# Mutations in an antibody Fv designed against a Jonquetella copper chaperone

Target, a copper chaperone from Jonquetella (possibly a single domain of it): MGKRVYDVPDMHCEHCKKKIAAALKAAGAGFFGCKVSLEERTVTVSKDEIDVPKVLADTGYTATLRQA

Starting Fv, with each chain numbered sequentially: VH: EVQLVESGGGLVQPGGSLRLSCAASGYVSTKLYTHWVRQAPGKGLEWVARVRPSSGSTSYNQKFKGRFTLSVDNSKNTAYLQMNSLRAEDTAVYYCARADGVWWGQGTLVTVSS VL: DIQMTQSPSSLSASVGDRVTITCRSSQSLYDSTFGNFLHWYQQKPGKAPKLLIYTASKLQSGVPSRFSGSGSGTDFTLTISSLQPEDFATYFCSQTYTDALTFGQGTKVEIK

Co-folded model of the target and the binder:
């Protein structure tokens, strides 16, 4: 199970978190291994099935893959 | 809204080959896995294989012993299932599914009969 | 390989009945980060499966609230609180803990 963690420093509030979660769900994530954490300012996915940087960029947020 | 359309099903003799297509539209990410799942008449759902469109990475149900091969054409947002050495027990409706089963096509019927 | 076993294989019920279907996996589907990789589908004759419940207990958008899911680890339950005429269908559980989409054998819900 190859987890991928993306840092999302611009996720400052619950409204930001909700927008990001909704965008990821619309792109097919959030059902099967996607976690949005406001506390850690991260998006964690279990599979590389969603282009997280692109989805977030289209929503107005920067996502940077954390090195393993 | 994501839409998936399967095609390429039909009647084929045992030992024959078919290539199924799964064309996707209304979808903005090229990284979503495409699964093939089949259902024999009156039976349950059986996973066949999956392919990751961005890399072409594949995983197969060992039951098919290399008879089935997946490929992608990203320019057409289409995944393919090449089925060779078909047997009567391969008769089924073949569905494609994405996002691990959030989206499904309507299926295409493959009948293997002499 | 993860084996998925549903119970019962079929049942007969009347409109308004409470219906319970169980699904058991041969190993835990629980992940501390993502929850349970267990999902429920409805399938009507001639149609593709339709997602009802994902990650054991979350209701898919557009699915009536009479559907609910519970359980964790290896034992899971789908409940229909008050059966409606449109709910007569076959129901499947599935797992996505591995790269394969493994399904239970299905439970056919028929009108009594």
């Amino acid at each position: 199970m190859g987890k991928r963690v993306y840092d999302v420093p611009d996720m400052h509030c619950e409204h930001c978190k909700k927008k990001i979660a909704a965008a990821l769900k619309a792109a097919g994530a959030g059902f099967f291994g996607c976690k949005v954490s406001l506390e850690e300012r991260t998006v964690t996915v279990s599979k590389d099935e969603i282009d997280v940087p692109k989805v977030l960029a289209d929503t107005g947020y920067t996502a940077t893959l954390r090195q393993a | 809204e994501v839409q998936l359309v399967e095609s390429g099903g039909g009647l084929v003799q045992p030992g024959g080959s078919l290539r199924l297509s799964c064309a996707a539209s209304g979808y903005v990410s090229t990284k979503l896995y495409t699964h093939w799942v089949r259902q024999a008449p009156g039976k349950g759902l059986e996973w066949v294989a999956r392919v990751r469109p961005s890399s072409g990475s594949t995983s197969y149900n060992q039951k098919f012993k290399g008879r089935f091969t997946l490929s992608v054409d990203n320019s057409k947002n289409t995944a393919y299932l090449q089925m060779n050495s078909l047997r009567a027990e391969d008769t089924a409706v073949y569905y494609c599914a994405r996002a691990d089963g959030v989206w499904w096509g309507q299926g295409t019927l493959v009948t293997v009969s002499s | 390989d993860i084996q998925m076993t549903q119970s019962p294989s079929s049942l007969s019920a009347s409109v308004g009945d409470r219906v319970t279907i169980t699904c058991r996996s041969s190993q835990s589907l629980y992940d501390s980060t993502f929850g349970n990789f267990l999902h429920w589908y409805q399938q009507k004759p001639g149609k593709a499966p339709k997602l009802l419940i994902y990650t054991a207990s979350k209701l898919q958008s557009g699915v009536p609230s009479r559907f609910s899911g519970s359980g964790s680890g290896t034992d899971f339950t789908l409940t229909i609180s008050s059966l409606q005429p449109e709910d007569f269908a076959t129901y499947f559980c599935s797992q996505t803990y591995t790269d394969a989409l493994t399904f239970g054998q299905g439970t056919k819900v028929e009108i009594k």

All structures and outcomes here are computed predictions, and none has been tested by experiment.

## The surface around target Phe32

With light Phe37→Ala in place, the binder is predicted to roughly match the starting design, which remains the template. In CDR-L1, Phe37 lies against target Phe32 and Gly33, whereas alanine reaches only Phe32. Heavy Asp100, heavy Val102 and light His39 lose touch with target Phe32, but light Phe34 picks it up, along with target Met1. This redistribution may offset the missing ring.

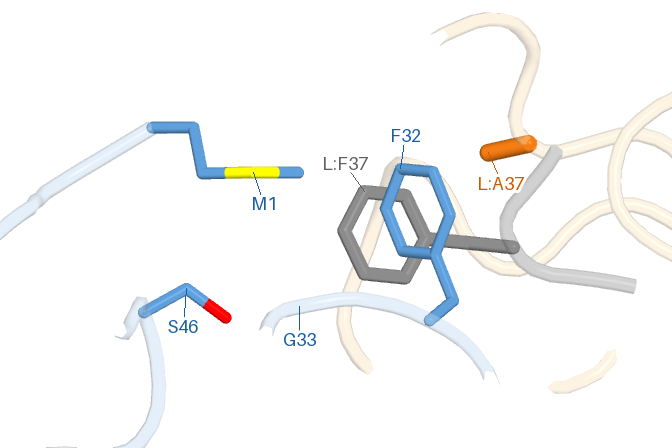
Light Phe37→Ala near target Met1, Phe32, Gly33 and Ser46, with the old side chain gray, the new one orange and target residues blue, as in all the close-ups. Here and below, any dashes link polar atoms that lie close in one sampled model; the description keeps to bonds found in a majority of the models.

The heavy Asp100→Tyr variant is predicted to bind better and becomes the template. Asp100, in CDR-H3, touches target Phe32 and forms a salt bridge with target Lys47, but it also sits near the like charge of target Glu49. Tyrosine gives up the salt bridge, keeps the Phe32 contact, and both packs against and hydrogen-bonds to Glu49. Replacing a repulsion with a favorable contact is plausibly worth more than the lost ion pair.

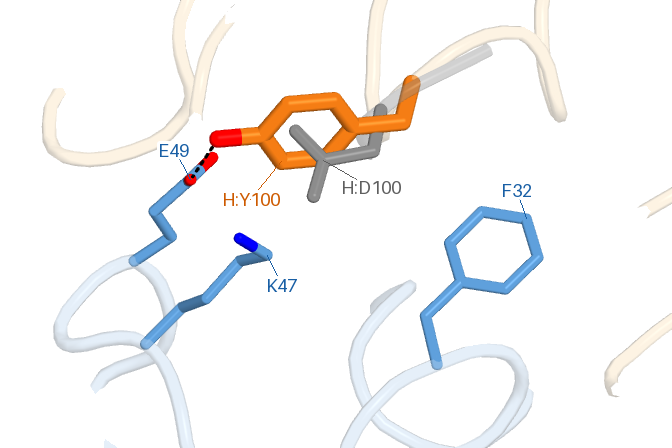
Heavy Asp100→Tyr with target Phe32, Lys47 and Glu49.

The next step, heavy Tyr100→Glu, lowers the predicted affinity, so tyrosine stays. Glutamate still touches target Phe32, but it puts a negative charge back beside target Glu49 and forms no salt bridge with target Lys47. Heavy Tyr33 also loses its packing on Glu49. Both acids fare worse than tyrosine here, which suggests that the nearby target carboxylate governs the preference.

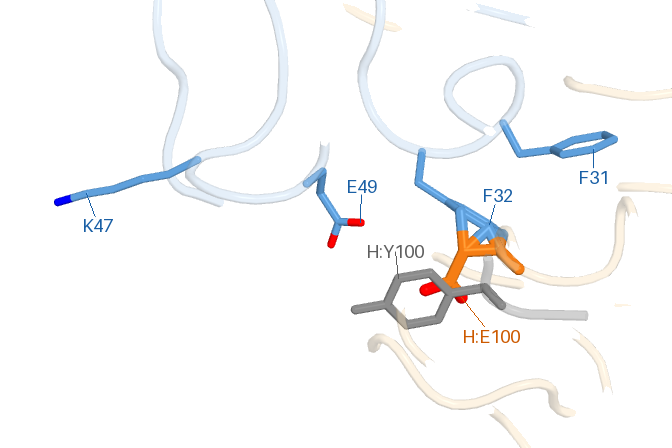
Heavy Tyr100→Glu with target Phe31, Phe32, Lys47 and Glu49.

On this prediction, light Tyr54→Pro would weaken binding, and the template is unchanged. Although Tyr54 is a framework residue, it rests against target Phe31 and Phe32, both of which proline only grazes. An aromatic side chain probably covers this pair of rings better than a compact one, and proline may also constrain the local backbone.

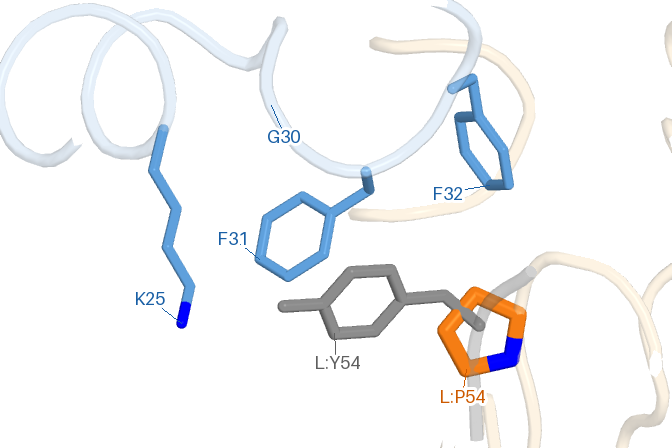
Light Tyr54→Pro with target Lys25, Gly30, Phe31 and Phe32.

Consider light Thr96→Trp, in CDR-L3. The modelled affinity falls relative to the template, and the mutation is set aside. Threonine makes only marginal contact with target Phe32 and Lys47, while tryptophan packs on both and forms a backbone hydrogen bond to Lys47. However, CDR-L1 loses the hydrogen bond from light Thr33 to target Lys3, and light Phe34 and Phe37 part from target Lys35 and Gly33, respectively. The large ring may gain its contacts by displacing the binder elsewhere.

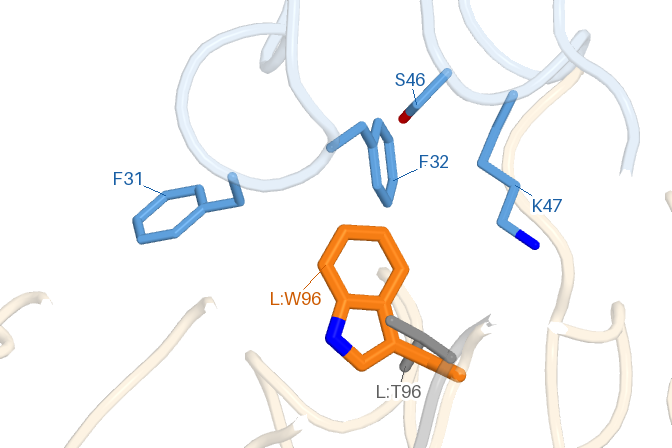
Light Thr96→Trp with target Phe31, Phe32, Ser46 and Lys47, the old binder superimposed on the new pose.

With light Phe37→Arg, the binder is expected to underperform the template, which keeps its phenylalanine. Arginine hydrogen-bonds to the backbone of target Phe32 but gives up the ring's packing on target Met1, Phe32 and Gly33. Light Tyr97 also leaves Met1, and new heavy-chain contacts with target Glu49 and Ile50 do not compensate. Since alanine is tolerated in the starting design, the likelier problem is a long, charged group in a nonpolar setting rather than loss of the ring alone.

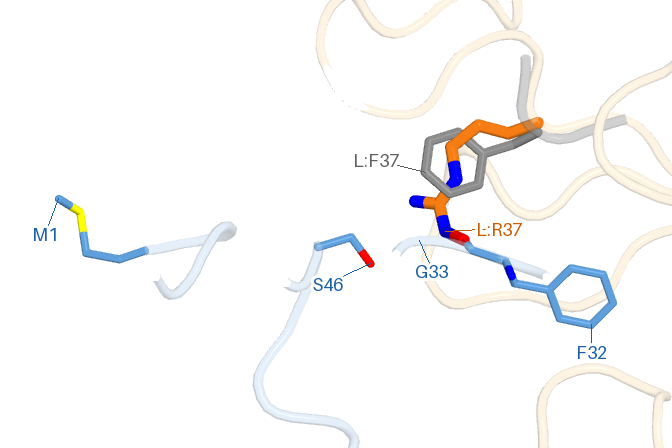
Light Phe37→Arg with target Met1, Phe32, Gly33 and Ser46.

The light Thr96→Ala variant has weaker predicted binding and is dropped. Alanine retains only a faint contact with target Lys47. Light His39 and Tyr54 both stop packing on target Phe32, although heavy Leu32 reaches it and His39 gains a hydrogen bond to the backbone of target Phe31. With a larger and a smaller replacement both disfavored, threonine may help position its neighbors around Phe32.

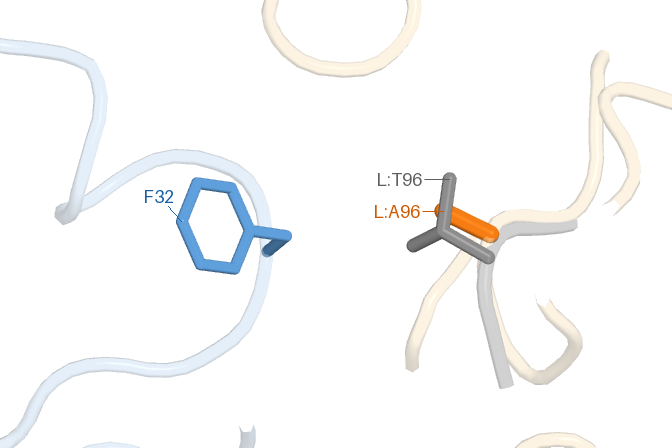
Light Thr96→Ala beside target Phe32.

When heavy Val102→Gly is introduced into CDR-H3, the computed affinity holds about steady, and the template stands. Valine packs against target Phe31 and Phe32, whereas glycine scarcely meets Phe31. A salt bridge between light Asp31 and target Lys3 also disappears. In exchange, heavy Ala99 and Trp103 reach target Gly28 and Ala27, respectively, and light Gln60 hydrogen-bonds to target Lys25. These gains may balance the losses.

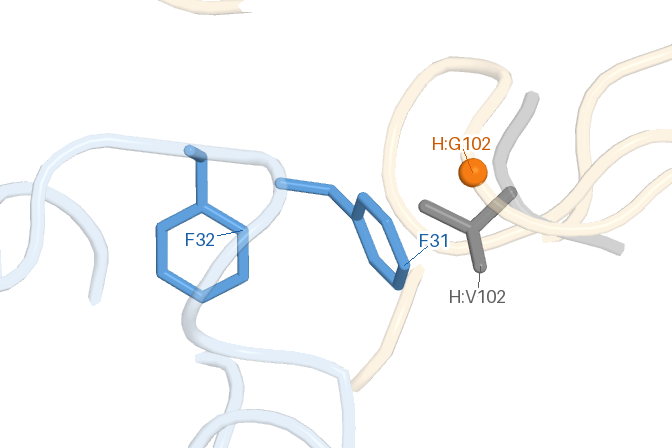
Heavy Val102→Gly with target Phe31 and Phe32.

## CDR-L1 and the target strands

In the model, light Thr33→Tyr strengthens binding, and it joins heavy Tyr100 in the template. Threonine hydrogen-bonds to target Lys3 and touches target Lys35. Tyrosine trades that bond for one to target Thr44 and packs on both Lys35 and Thr44, which lie in strands. Light Asp31 loses its salt bridge to Lys3, but it and light Phe34 gain contact with target Met1. The long aromatic side chain seems suited to lying across the strands while placing a hydroxyl within reach of a polar partner.

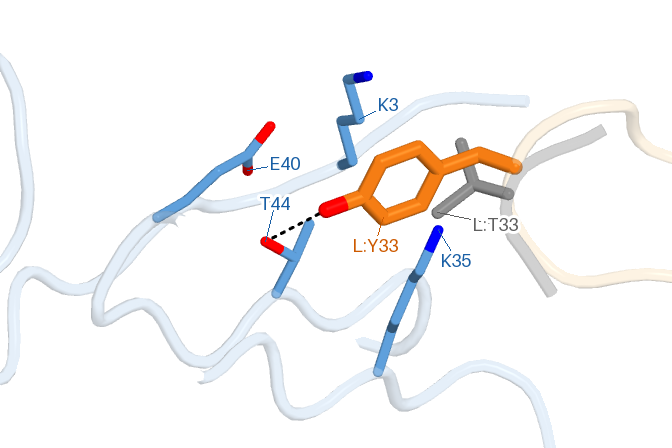
Light Thr33→Tyr with target Lys3, Lys35, Glu40 and Thr44.

Now take light Tyr33→His. Predicted affinity drops sharply against the new template, so tyrosine is retained. Histidine packs on and hydrogen-bonds to target Lys3, abandoning target Lys35 and Thr44, and light Phe34 loses target Met1. Aromatic character alone appears insufficient, perhaps because the shorter, more polar ring cannot span the same surface.

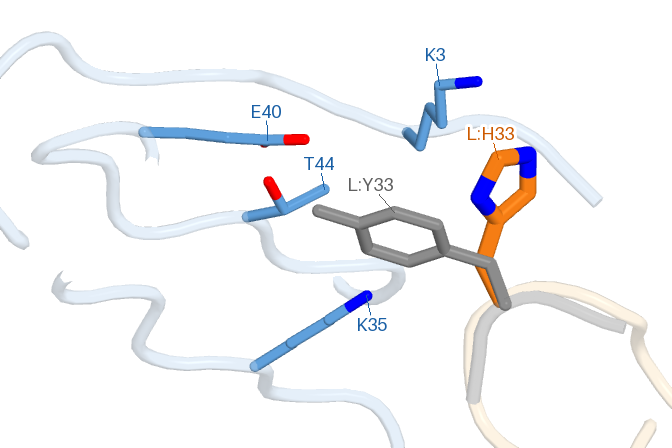
Light Tyr33→His with target Lys3, Lys35, Glu40 and Thr44.

Carrying light Tyr33→Leu, the binder also appears in the model to bind less well than the template, and the mutation is discarded. Leucine packs on target Lys3, Lys35 and Thr44 but has no side-chain group that can hydrogen-bond to Thr44. Light Phe34 again loses target Met1. The penalty is milder than for histidine, consistent with strand packing supplying part of tyrosine's benefit and the hydrogen bond adding to it.

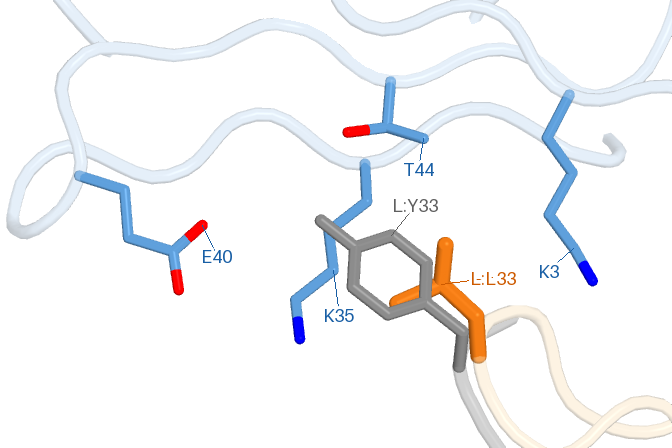
Light Tyr33→Leu with target Lys3, Lys35, Glu40 and Thr44.

The light Phe34→Thr variant is predicted to bind far worse and is not kept. In the template, Phe34 nestles among target Met1, Lys3, Gly33, Cys34, Thr44, Val45 and Ser46. The variant cannot be placed reliably on the target, so its contacts cannot be described. The breadth of the original packing suggests that phenylalanine is an anchor for which a small polar residue cannot substitute.

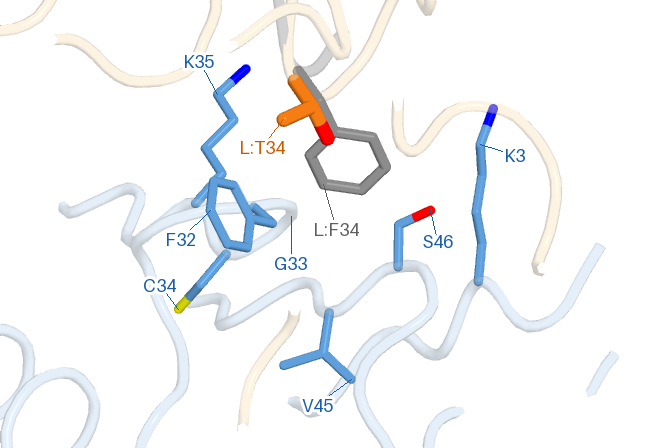
Light Phe34→Thr with target Lys3, Phe32, Gly33, Cys34, Lys35, Val45 and Ser46.

## The heavy chain at target Asp48 and Gly28

Through heavy Arg52→Lys, in CDR-H2, the predicted affinity rises, and this mutation enters the template. Arginine packs on target Asp48, hydrogen-bonds to its backbone and forms a salt bridge with it. Lysine keeps only the salt bridge, but heavy Tyr33 now hydrogen-bonds to Asp48 and heavy Trp103 reaches target Ala26. The slimmer cation may preserve the charge pairing while leaving its neighbors room to engage.

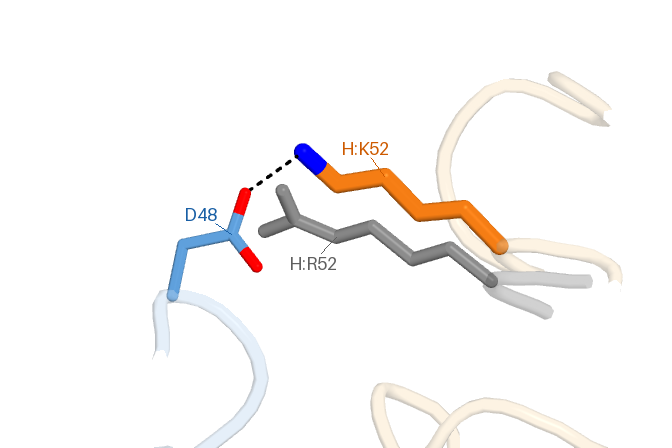
Heavy Arg52→Lys beside target Asp48.

By the same modelling, heavy Ala99→Val would make binding weaker, so alanine remains in CDR-H3. Either residue packs on target Gly28. With valine, however, heavy Tyr100 loses its packing on target Glu49 and heavy Trp103 loses target Ala26. The branched side chain brings no new partner and may hold the loop away from the surface.

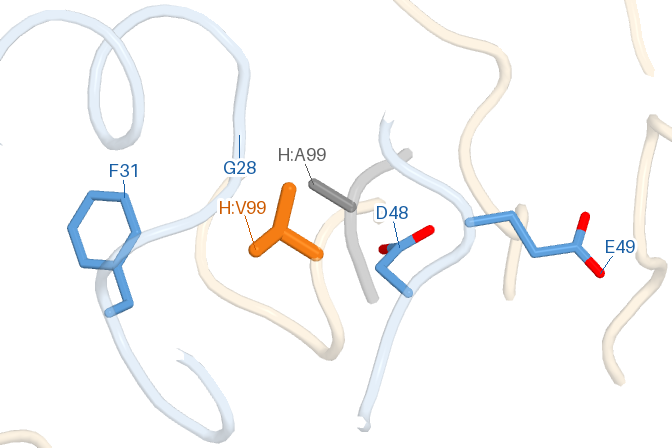
Heavy Ala99→Val with target Gly28, Phe31, Asp48 and Glu49.

## The light-chain framework at target Lys25 and Phe31

Consider light Tyr54→Asp. Its computed affinity is far below that of the template, and it is not adopted. In the current template, Tyr54 packs on target Phe31 and hydrogen-bonds to the helical target residue Lys25. Aspartate still touches Phe31 but, despite its opposite charge, does not pair with Lys25, probably because it is too short. The losses extend further, to the packing of light Thr55 on target Phe32 and to the hydrogen bonds from heavy Tyr33 to target Asp48 and from the light Thr96 backbone to target Lys47.

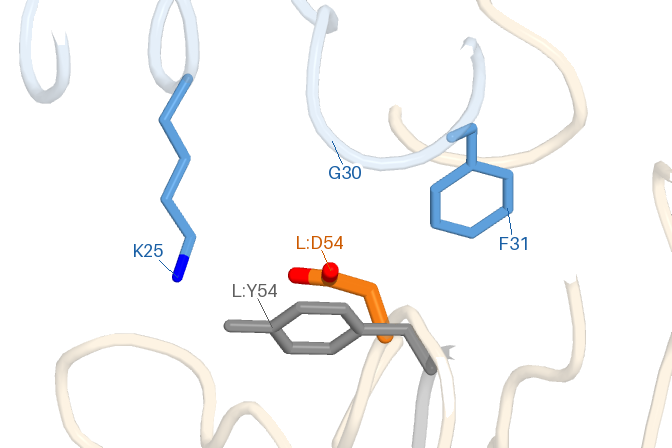
Light Tyr54→Asp with target Lys25, Gly30 and Phe31.

With light Tyr54→Asn in place, the binder is predicted to fall far short of the template, which keeps its tyrosine. Asparagine likewise touches target Phe31 without bonding to target Lys25. Heavy Tyr33 again loses its hydrogen bond to target Asp48, and new contacts from heavy Lys31 and Tyr100 to target Glu49 do not make up the difference. Charge is therefore unlikely to be the main issue, as proline, aspartate and asparagine all lack tyrosine's reach and aromatic surface.

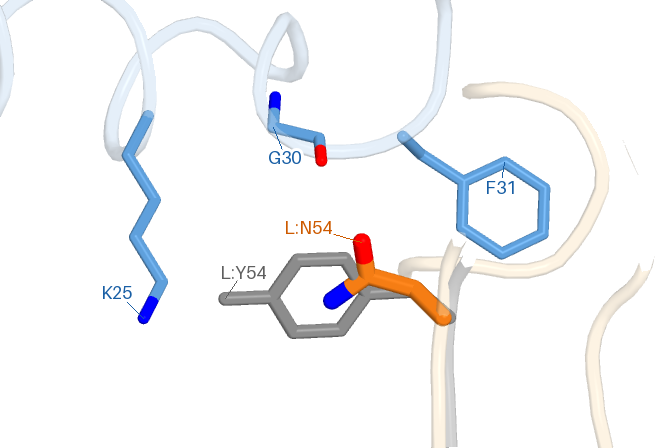
Light Tyr54→Asn with target Lys25, Gly30 and Phe31.

## The resulting design and the target's preferences

The best design combines heavy Asp100→Tyr/heavy Arg52→Lys/light Thr33→Tyr. It is predicted to bind far better than the starting Fv, and its interface is modelled with confidence.

Final sequence: VH: EVQLVESGGGLVQPGGSLRLSCAASGYVSTKLYTHWVRQAPGKGLEWVARVKPSSGSTSYNQKFKGRFTLSVDNSKNTAYLQMNSLRAEDTAVYYCARAYGVWWGQGTLVTVSS VL: DIQMTQSPSSLSASVGDRVTITCRSSQSLYDSYFGNFLHWYQQKPGKAPKLLIYTASKLQSGVPSRFSGSGSGTDFTLTISSLQPEDFATYFCSQTYTDALTFGQGTKVEIK

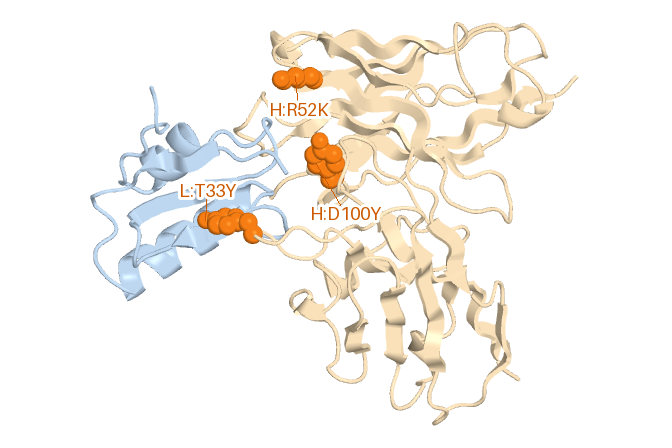
The final complex, with the target pale blue, the binder pale orange and side chains that differ from the start as orange spheres.

The predictions favor aromatic side chains at the positions that appear to carry this interface. Light Phe34 anchors against the target strands and adjoining loops, while light Tyr33 packs on target Lys35 and hydrogen-bonds to target Thr44. Light Tyr54 spans target Phe31 and Lys25, and heavy Tyr100 lies against target Phe32, Lys47 and Glu49. Opposite target Asp48, lysine is preferred to arginine at heavy 52.

Modest side chains suit heavy 99, where alanine is favored over valine, and light 96, where threonine is favored over both alanine and tryptophan. Light 37 and heavy 102 each tolerate trimming in the template tested, though without predicted gain. The models disfavor an acid at heavy 100, arginine at light 37, and shorter replacements for the aromatics at light 33, 34 and 54. They also disfavor added bulk that disturbs contacts elsewhere in the interface.